# Reading a minibinder interface through its side chains

Target, a nucleic acid-binding protein from Actinomycetes: MADTYDFPDSLRQAQLELHQVTADLAALGRTLPWSVVPLPGWSRPDGHWYPSSRPDSPGWTEEQQQQVAALRARALELSATVSTHPFWDTVEKAKVVEARTALKHLHEHGDGHDETTADGTTSA

Starting binder, 67 residues: SLSPLEIAIDVAYDLYKEVKGDEFEELEKYLTDEDYKVLGKAFLESPDLNEFIDRLDKYFEEKKKNN

A model of the two together, with the target as the first chain:
């Protein structure tokens, strides 16, 4: 769906940072053991569980836990900023969902809008 | 002001989409209000990313088999 809304710079920047924080959280999570606490690995001998196995997990260090907590907290803060932005009060109620969806997809469509010169990294 | 669940839904959506990429983009077209609540609850109840993703992958795979 094409982005047809003129989002304020503050709203665009908050959403782009939220995307970047989310990307950082995903990237960090892919480097971490599958469980926060140390747990033995397993395989499902009775057929089926998706995924069908996990290796032994050493758990997370305190530093890893703090890094994850900080990224989660920042994401929640940005989400609250975006969701409570005054811009939404200017959008007709029937169109708010469509506008929110367009904003969330901003980074996916290569943001070619000329309303701002956003400096944010939009890579996923 | 928004509820904690509504805020978590927003973050969960972005996070799951980031990890799944194209798979989620197709799934997104068919998400129901209940599915969004499941996303938000998974984020709130699964502090670690891997448990969050694993839980949602299982949920949507089961839903896909039933449809």
């Amino acid at each position: 769906m094409a982005d047809t809304y003129d989002f304020p710079d503050s709203l665009r920047q908050a959403q782009l940072e939220l995307h970047q924080v989310t990307a950082d959280l995903a990237a960090l999570g892919r480097t971490l053991p599958w469980s926060v606490v140390p747990l033995p690995g397993w395989s499902r001998p009775d057929g089926h569980w998706y995924p069908s196995s996990r290796p032994d997990s050493p758990g997370w260090t305190e530093e890893q836990q703090q890094q994850v907590a900080a990224l989660r907290a920042r994401a929640l803060e940005l989400s609250a900023t975006v969701s409570t932005h005054p811009f939404w009060d200017t959008v007709e109620k029937a169109k708010v969902v469509e506008a929110r969806t367009a904003l969330k997809h901003l980074h996916e469509h290569g943001d070619g809008h000329d309303e701002t010169t956003a400096d944010g990294t939009t890579s996923a | 002001s928004l509820s904690p669940l509504e805020i978590a839904i927003d973050v969960a959506y972005d996070l799951y989409k980031e990890v799944k990429g194209d798979e989620f983009e197709e799934l997104e077209k068919y998400l129901t209000d209940e599915d969004y609540k499941v996303l938000g609850k998974a984020f709130l109840e699964s502090p670690d990313l891997n448990e969050f993703i694993d839980r949602l992958d299982k949920y949507f795979e089961e839903k896909k088999k039933n449809n």

The site spans helical stretches of the target, around Thr22, Leu76 and Lys104, and loops carrying Trp34, Arg54 and Trp60. The binder's first helix lies against the helical part, while its third and fourth helices and the loop between them reach from Arg72 to the target's loops.

Every structure and outcome here is a computed prediction, with no measured affinity behind it. Each variant makes one replacement in the baseline, the best binder so far.

## Glutamate 28 to glutamine

Problem: Imagine a binder differing from the baseline only by glutamate 28 to glutamine. How would its predicted affinity compare?

Solution: Much lower. Glu28, on the binder's second helix, hydrogen-bonds to the target's His105, whereas the variant cannot be placed reliably. Glutamine keeps the shape but drops the charge, which suggests the charge matters.

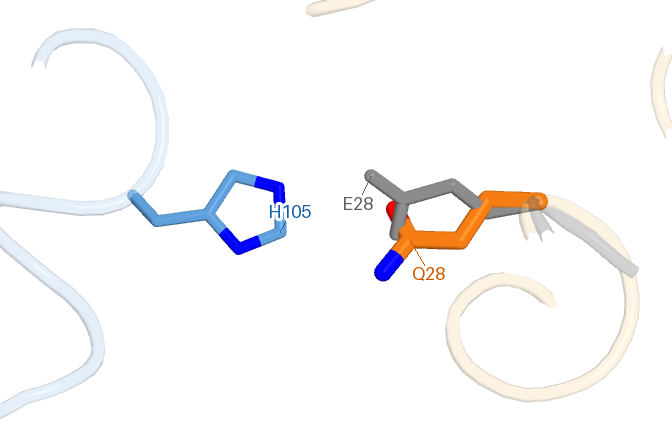
Glutamate 28 to glutamine near target His105, overlaid on the baseline pose, with the old side chain gray, the new one orange and the target blue. Throughout, dashed lines are the polar contacts of just the one model drawn; some don't hold up in repeat predictions, and the text doesn't count them.

## Leucine 49 to threonine

Problem: Is leucine 49 to threonine a predicted gain, loss or wash?

Solution: A large gain, and this becomes the baseline. On the fourth helix, Leu49 rests against the target's Ala26 and Gly29, while threonine only grazes Leu25 and Trp60. A smaller, more polar residue may let the surfaces settle together better.

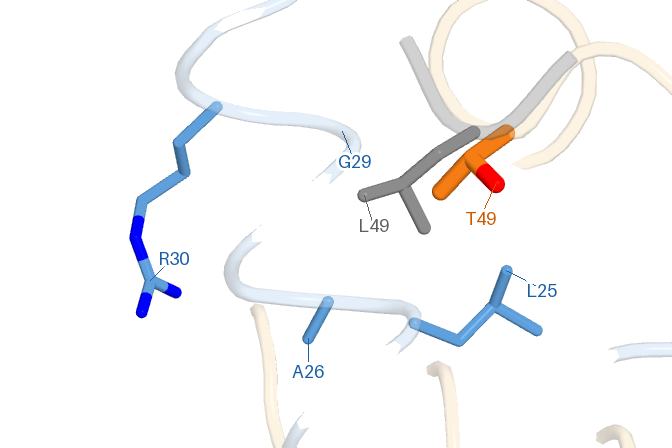
Leucine 49 to threonine, with target Leu25, Ala26, Gly29 and Arg30.

## Alanine 8 to glutamate

Problem: What is the expected binding outcome of alanine 8 to glutamate?

Solution: Probably much diminished binding. Ala8, in the first helix, skims the target's Leu76, and glutamate presses against it. The added contact puts a charge beside a hydrophobic side chain, where shedding water is likely costly.

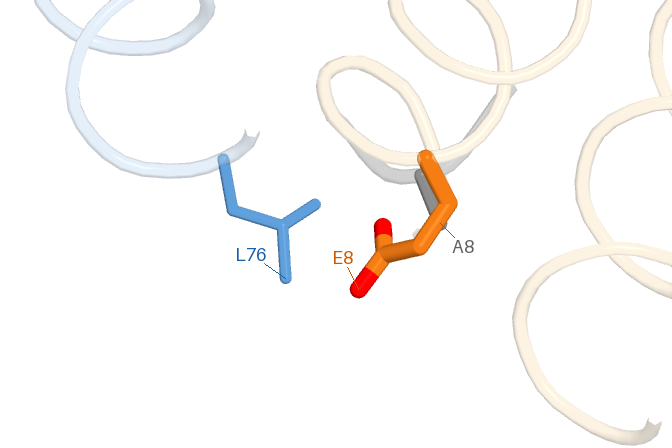
Alanine 8 to glutamate, beside target Leu76.

## Glutamate 18 to isoleucine

Problem: Does glutamate 18 to isoleucine weaken the modelled interaction?

Solution: Yes, greatly. Glu18, in the first helix, lies against the target's Ala23 and Ala26. Isoleucine might seem a natural partner for alanines, yet no dependable binding arrangement emerges. The contacts do not explain why.

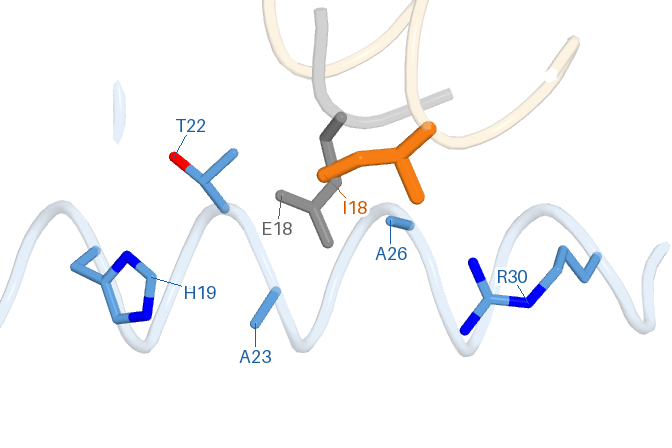
Glutamate 18 to isoleucine, near target Thr22, Ala23 and Ala26.

## Aspartate 10 to tyrosine

Problem: Suppose the only change is aspartate 10 to tyrosine. How does predicted affinity compare?

Solution: It is far lower. From the first helix, Asp10 nestles against the target's Ser79, hydrogen-bonds to it and forms a salt bridge with Lys104. Tyrosine leaves the binder's placement uncertain, plausibly because a neutral ring cannot do both polar jobs.

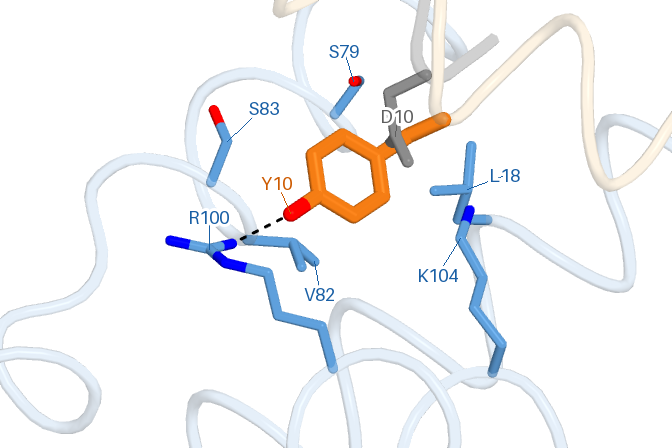
Aspartate 10 to tyrosine, near target Ser79, Arg100 and Lys104.

## Aspartate 14 to leucine

Problem: Gain, loss or wash: what is predicted for aspartate 14 to leucine?

Solution: A large loss. One helical turn beyond Asp10, the binder's Asp14 touches the target's Thr22 and also pairs with Lys104. The leucine variant has no convincing docked structure. Leucine offers packing but no charge, so the salt bridge seems to be the valuable part.

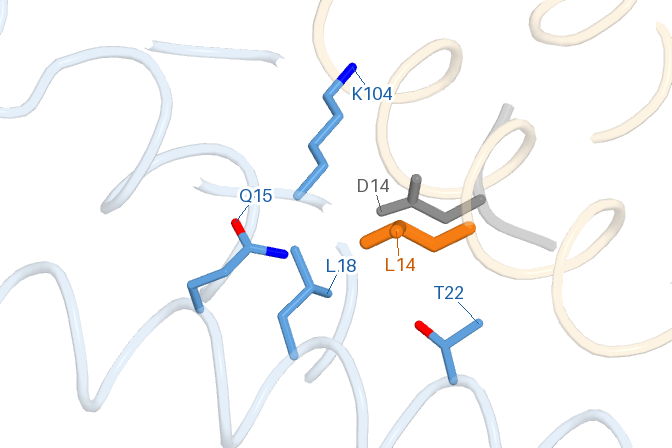
Aspartate 14 to leucine, near target Thr22 and Lys104.

## Threonine 49 to isoleucine

Problem: What should we expect from threonine 49 to isoleucine?

Solution: Probably diminished binding. Threonine's light touch on the target's Leu25 and Trp60 gives way to fuller packing against Leu25, Gly29 and Val68, but the binder's Ser46 loses its backbone hydrogen bond to Arg72. With leucine also trailing threonine, hydrophobic bulk here appears to hinder the overall fit.

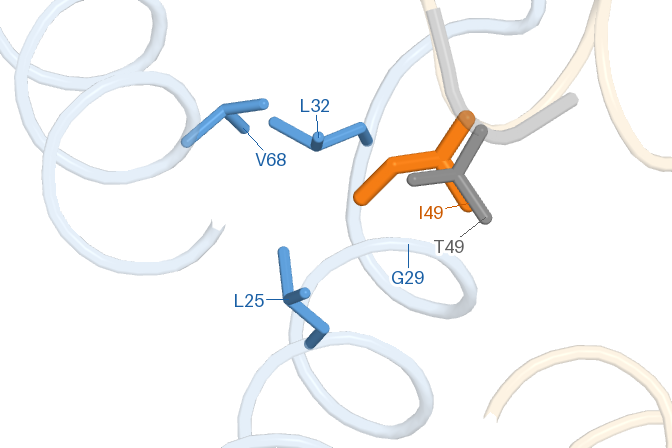
Threonine 49 to isoleucine, with target Leu25, Gly29, Leu32 and Val68.

## Leucine 44 to aspartate

Problem: Is leucine 44 to aspartate predicted to weaken the interaction?

Solution: Yes, severely. Both side chains, on the third helix, only brush the target's Arg72, and aspartate makes no salt bridge with it. The contacts leave the drop unexplained, though aspartate's poor helix-forming tendency could unsettle the binder itself.

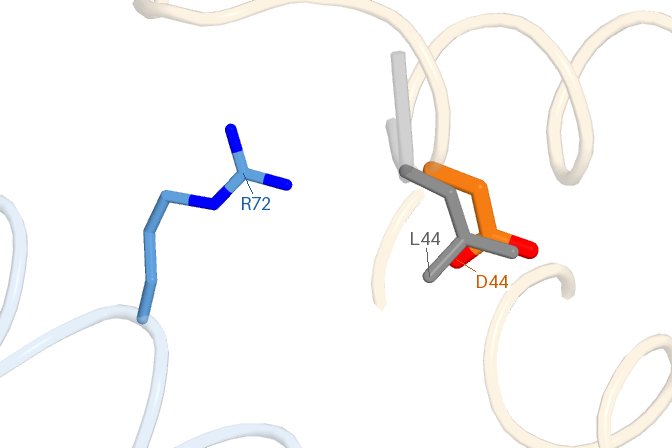
Leucine 44 to aspartate, beside target Arg72.

## Asparagine 50 to leucine

Problem: Picture the baseline with asparagine 50 to leucine. Where does predicted affinity go?

Solution: Far down. Asn50, on the fourth helix, hydrogen-bonds to the backbone of the target's Pro33. With leucine, the model finds no trustworthy placement. Exposed loop backbone probably favors a compact polar partner, and leucine's side chain cannot hydrogen-bond.

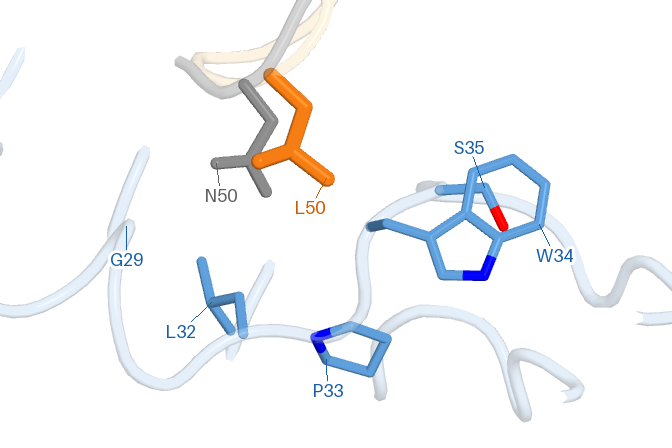
Asparagine 50 to leucine, overlaid on the baseline pose near target Gly29, Pro33 and Trp34.

## Phenylalanine 43 to leucine

Problem: Does phenylalanine 43 to leucine compute as a gain, loss or wash?

Solution: A large loss. Phe43, on the third helix, leans on the target's Arg72 and Leu76, and its backbone hydrogen-bonds to Arg72. The leucine variant cannot be docked with confidence. Hydrophobicity alone seems insufficient, perhaps because a flat ring covers these side chains better.

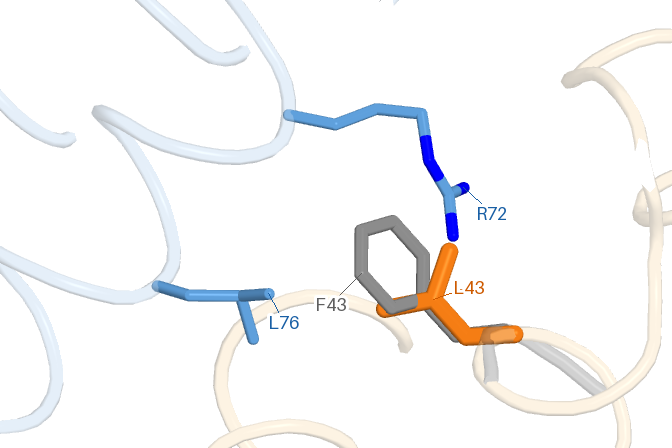
Phenylalanine 43 to leucine, overlaid on the baseline pose with target Arg72 and Leu76.

## Leucine 2 to tryptophan

Problem: What binding outcome is expected from leucine 2 to tryptophan?

Solution: Probably much weaker binding. Leu2, in the binder's opening loop, sits against the target's Ser83 and Thr84. Tryptophan keeps both contacts and adds a hydrogen bond to the Ser83 backbone, but the binder shifts and its Asp14 loses its packing against Thr22. The large ring may win locally at the expense of the wider fit.

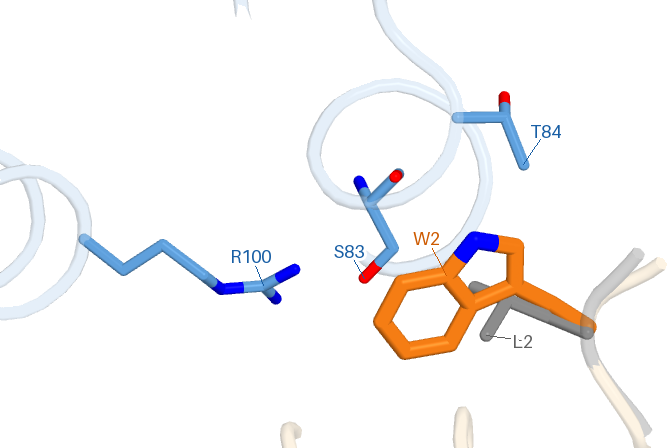
Leucine 2 to tryptophan, with target Ser83, Thr84 and Arg100.

## Aspartate 10 to leucine

Problem: Does aspartate 10 to leucine loosen the predicted interaction?

Solution: Yes, greatly, and the binding arrangement becomes uncertain. Leucine can reproduce neither the hydrogen bond to the target's Ser79 nor the salt bridge with Lys104. Since tyrosine fares poorly too, the missing carboxylate is the likely common cause.

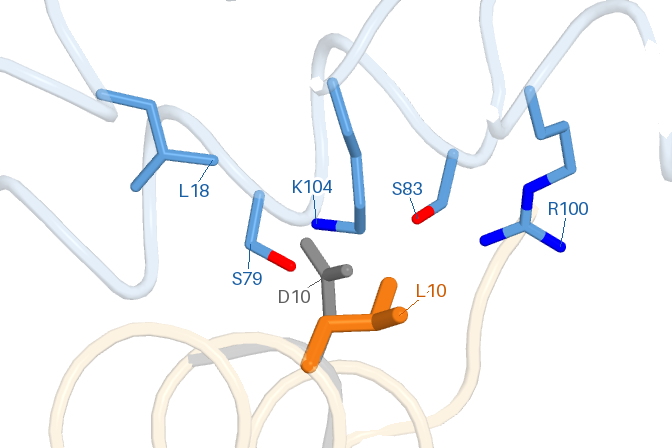
Aspartate 10 to leucine, overlaid on the baseline pose near target Ser79 and Lys104.

## Glutamate 18 to arginine

Problem: Imagine making only glutamate 18 to arginine. How would predicted affinity compare?

Solution: Much lower. Glutamate's fit against the target's Ala23 and Ala26 gives way to a complex the model cannot settle on. Arginine and isoleucine both remove the negative charge, but Glu18 has no salt bridge to the target that would explain its importance.

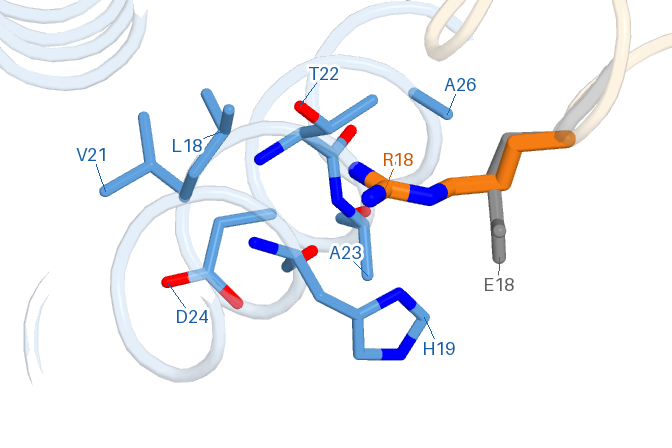
Glutamate 18 to arginine, overlaid on the baseline pose near target Thr22, Ala23 and Ala26.

## Proline 47 to asparagine

Problem: Is the prediction for proline 47 to asparagine a gain, loss or wash?

Solution: A large loss. In the loop before the fourth helix, Pro47 grazes the target's Val68 and Arg72, and asparagine does the same while also brushing Trp60. Elsewhere, the binder loses Asp10's packing on Ser79, Val19's on Ala26, and Asn50's hydrogen bond to Pro33. Proline's rigidity may hold the binder in register.

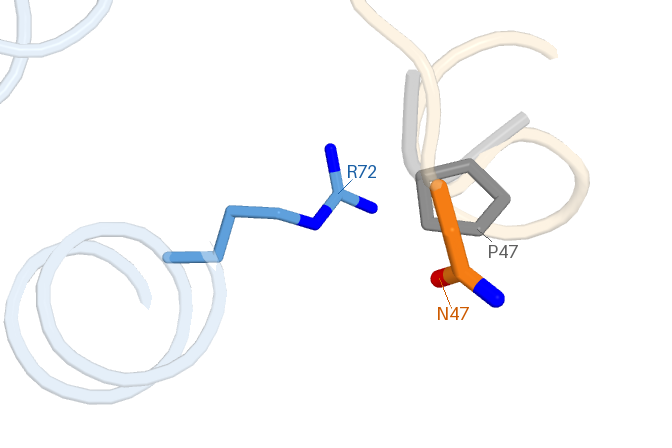
Proline 47 to asparagine, near target Arg72.

## Aspartate 48 to glutamate

Problem: What is the expected effect of aspartate 48 to glutamate?

Solution: Probably much diminished binding. Asp48, in the same loop, contacts the target's Val36 and Trp60, and glutamate trades Val36 for Trp34. The binder's Asn50 loses its hydrogen bond to Pro33, and Asp14 its packing against Thr22. The longer acid may be too big for this spot.

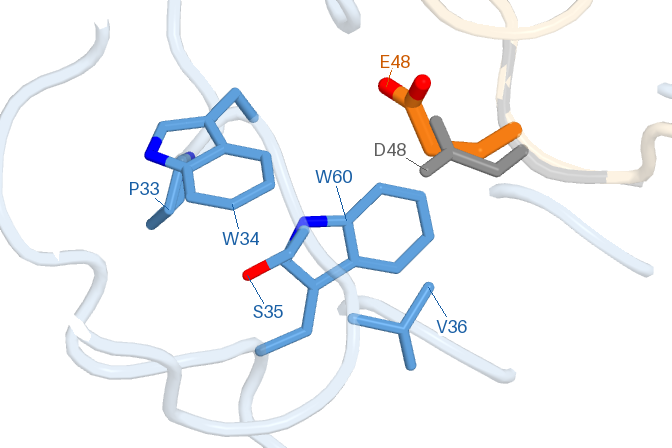
Aspartate 48 to glutamate, with target Trp34, Val36 and Trp60.

## Aspartate 48 to serine

Problem: Does aspartate 48 to serine weaken the modelled interaction?

Solution: No, it is predicted to tighten, and this becomes the baseline. Serine gives up the target's Val36, keeps Trp60 and hydrogen-bonds to the Trp34 backbone. The binder's Pro47 now meets Val36, and Asn50 and Glu51 settle against Trp34, although Asn50 loses its bond to Pro33. A small, neutral hydroxyl seems to let the loops approach more closely than either acid does.

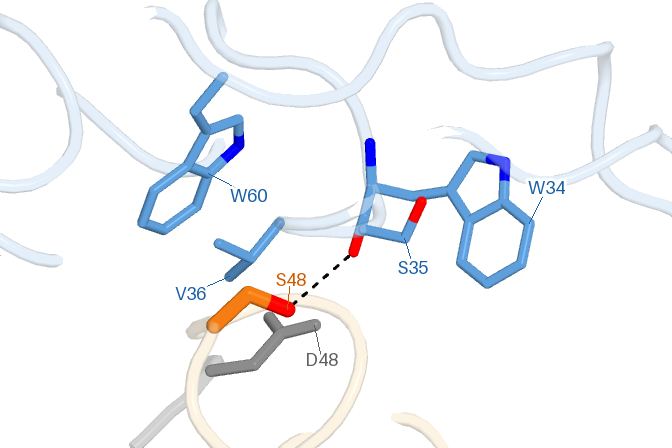
Aspartate 48 to serine, with target Trp34, Ser35, Val36 and Trp60.

## Serine 46 to tyrosine

Problem: Consider a variant differing only by serine 46 to tyrosine. How does its predicted affinity compare?

Solution: It is higher, and this becomes the baseline. Either loop residue hydrogen-bonds through its backbone to the target's Arg72, and the ring adds no contact. The binder even loses Ile7's backbone bond to Ser79 and Pro47's packing on Val36. The contacts do not account for the gain.

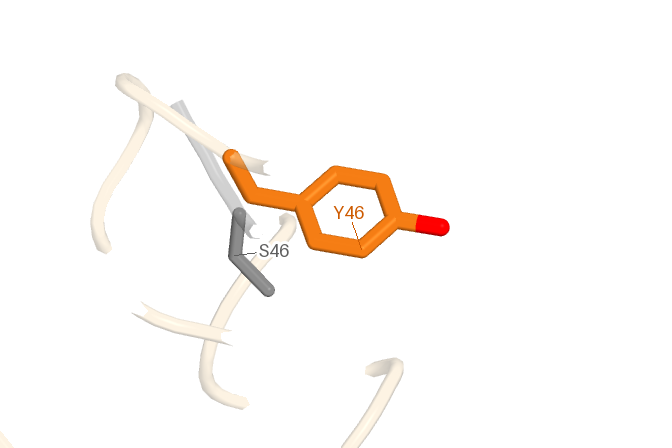
Serine 46 to tyrosine, with no target residue near enough to be drawn.

## Asparagine 50 to tyrosine

Problem: Is asparagine 50 to tyrosine a predicted gain, loss or wash?

Solution: A loss. Asn50 now hydrogen-bonds to the target's Gly29 backbone and rests on Trp34. Tyrosine keeps Trp34 and reaches Arg54, but forfeits that bond, and the binder's Tyr46 loses its bond to Arg72. The first helix gains an Asp10 salt bridge to Arg100 and packing of Tyr13 on Lys104 and Asp14 on Thr22, evidently without compensating. As with leucine, asparagine's link to the target backbone seems hard to replace.

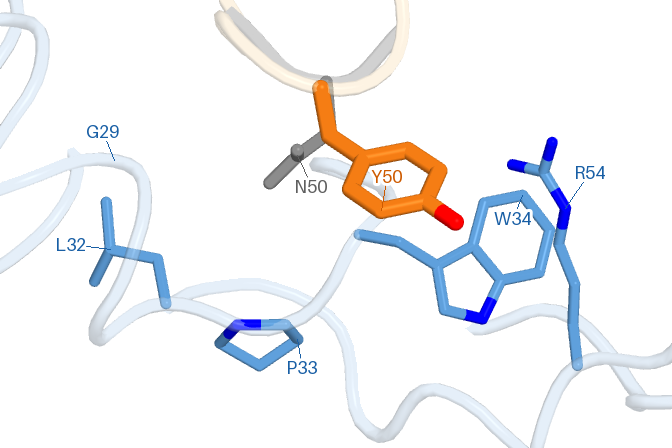
Asparagine 50 to tyrosine, with target Gly29, Trp34 and Arg54.

## What this target wants

The best design combines leucine 49 to threonine, aspartate 48 to serine and serine 46 to tyrosine. It has a confidently modelled interface and is predicted to bind far better than the starting binder.

Final binder: SLSPLEIAIDVAYDLYKEVKGDEFEELEKYLTDEDYKVLGKAFLEYPSTNEFIDRLDKYFEEKKKNN

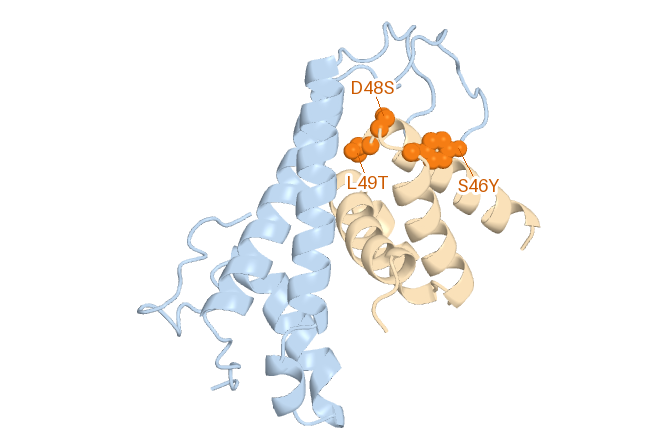
The final complex, with the target pale blue, the binder pale orange and side chains that differ from the start as orange spheres.

Along the binder's first helix, the predictions favor acids at 10 and 14 facing the target's Lys104, with Asp10 also bonding to Ser79. They favor keeping glutamate at 18 and, on the evidence of the starting design, at 28. The binder's Ile7, Val11 and Leu15, untested here, supply hydrophobic packing against the target's helices, while position 43 prefers phenylalanine to leucine over Arg72 and Leu76.

Toward the target's loops, the predictions favor compact polar side chains on the binder: serine at 48 and asparagine at 50 to bond with target backbone, and threonine at 49. Proline at 47 and tyrosine at 46 are also preferred, while the untested Asp54 pairs with the target's Arg54.

They disfavor acids at binder positions 8 and 44, tryptophan at 2, and added bulk at 48 through 50. Extra contact often accompanies weaker predicted binding, so judge each replacement by what happens across the whole interface.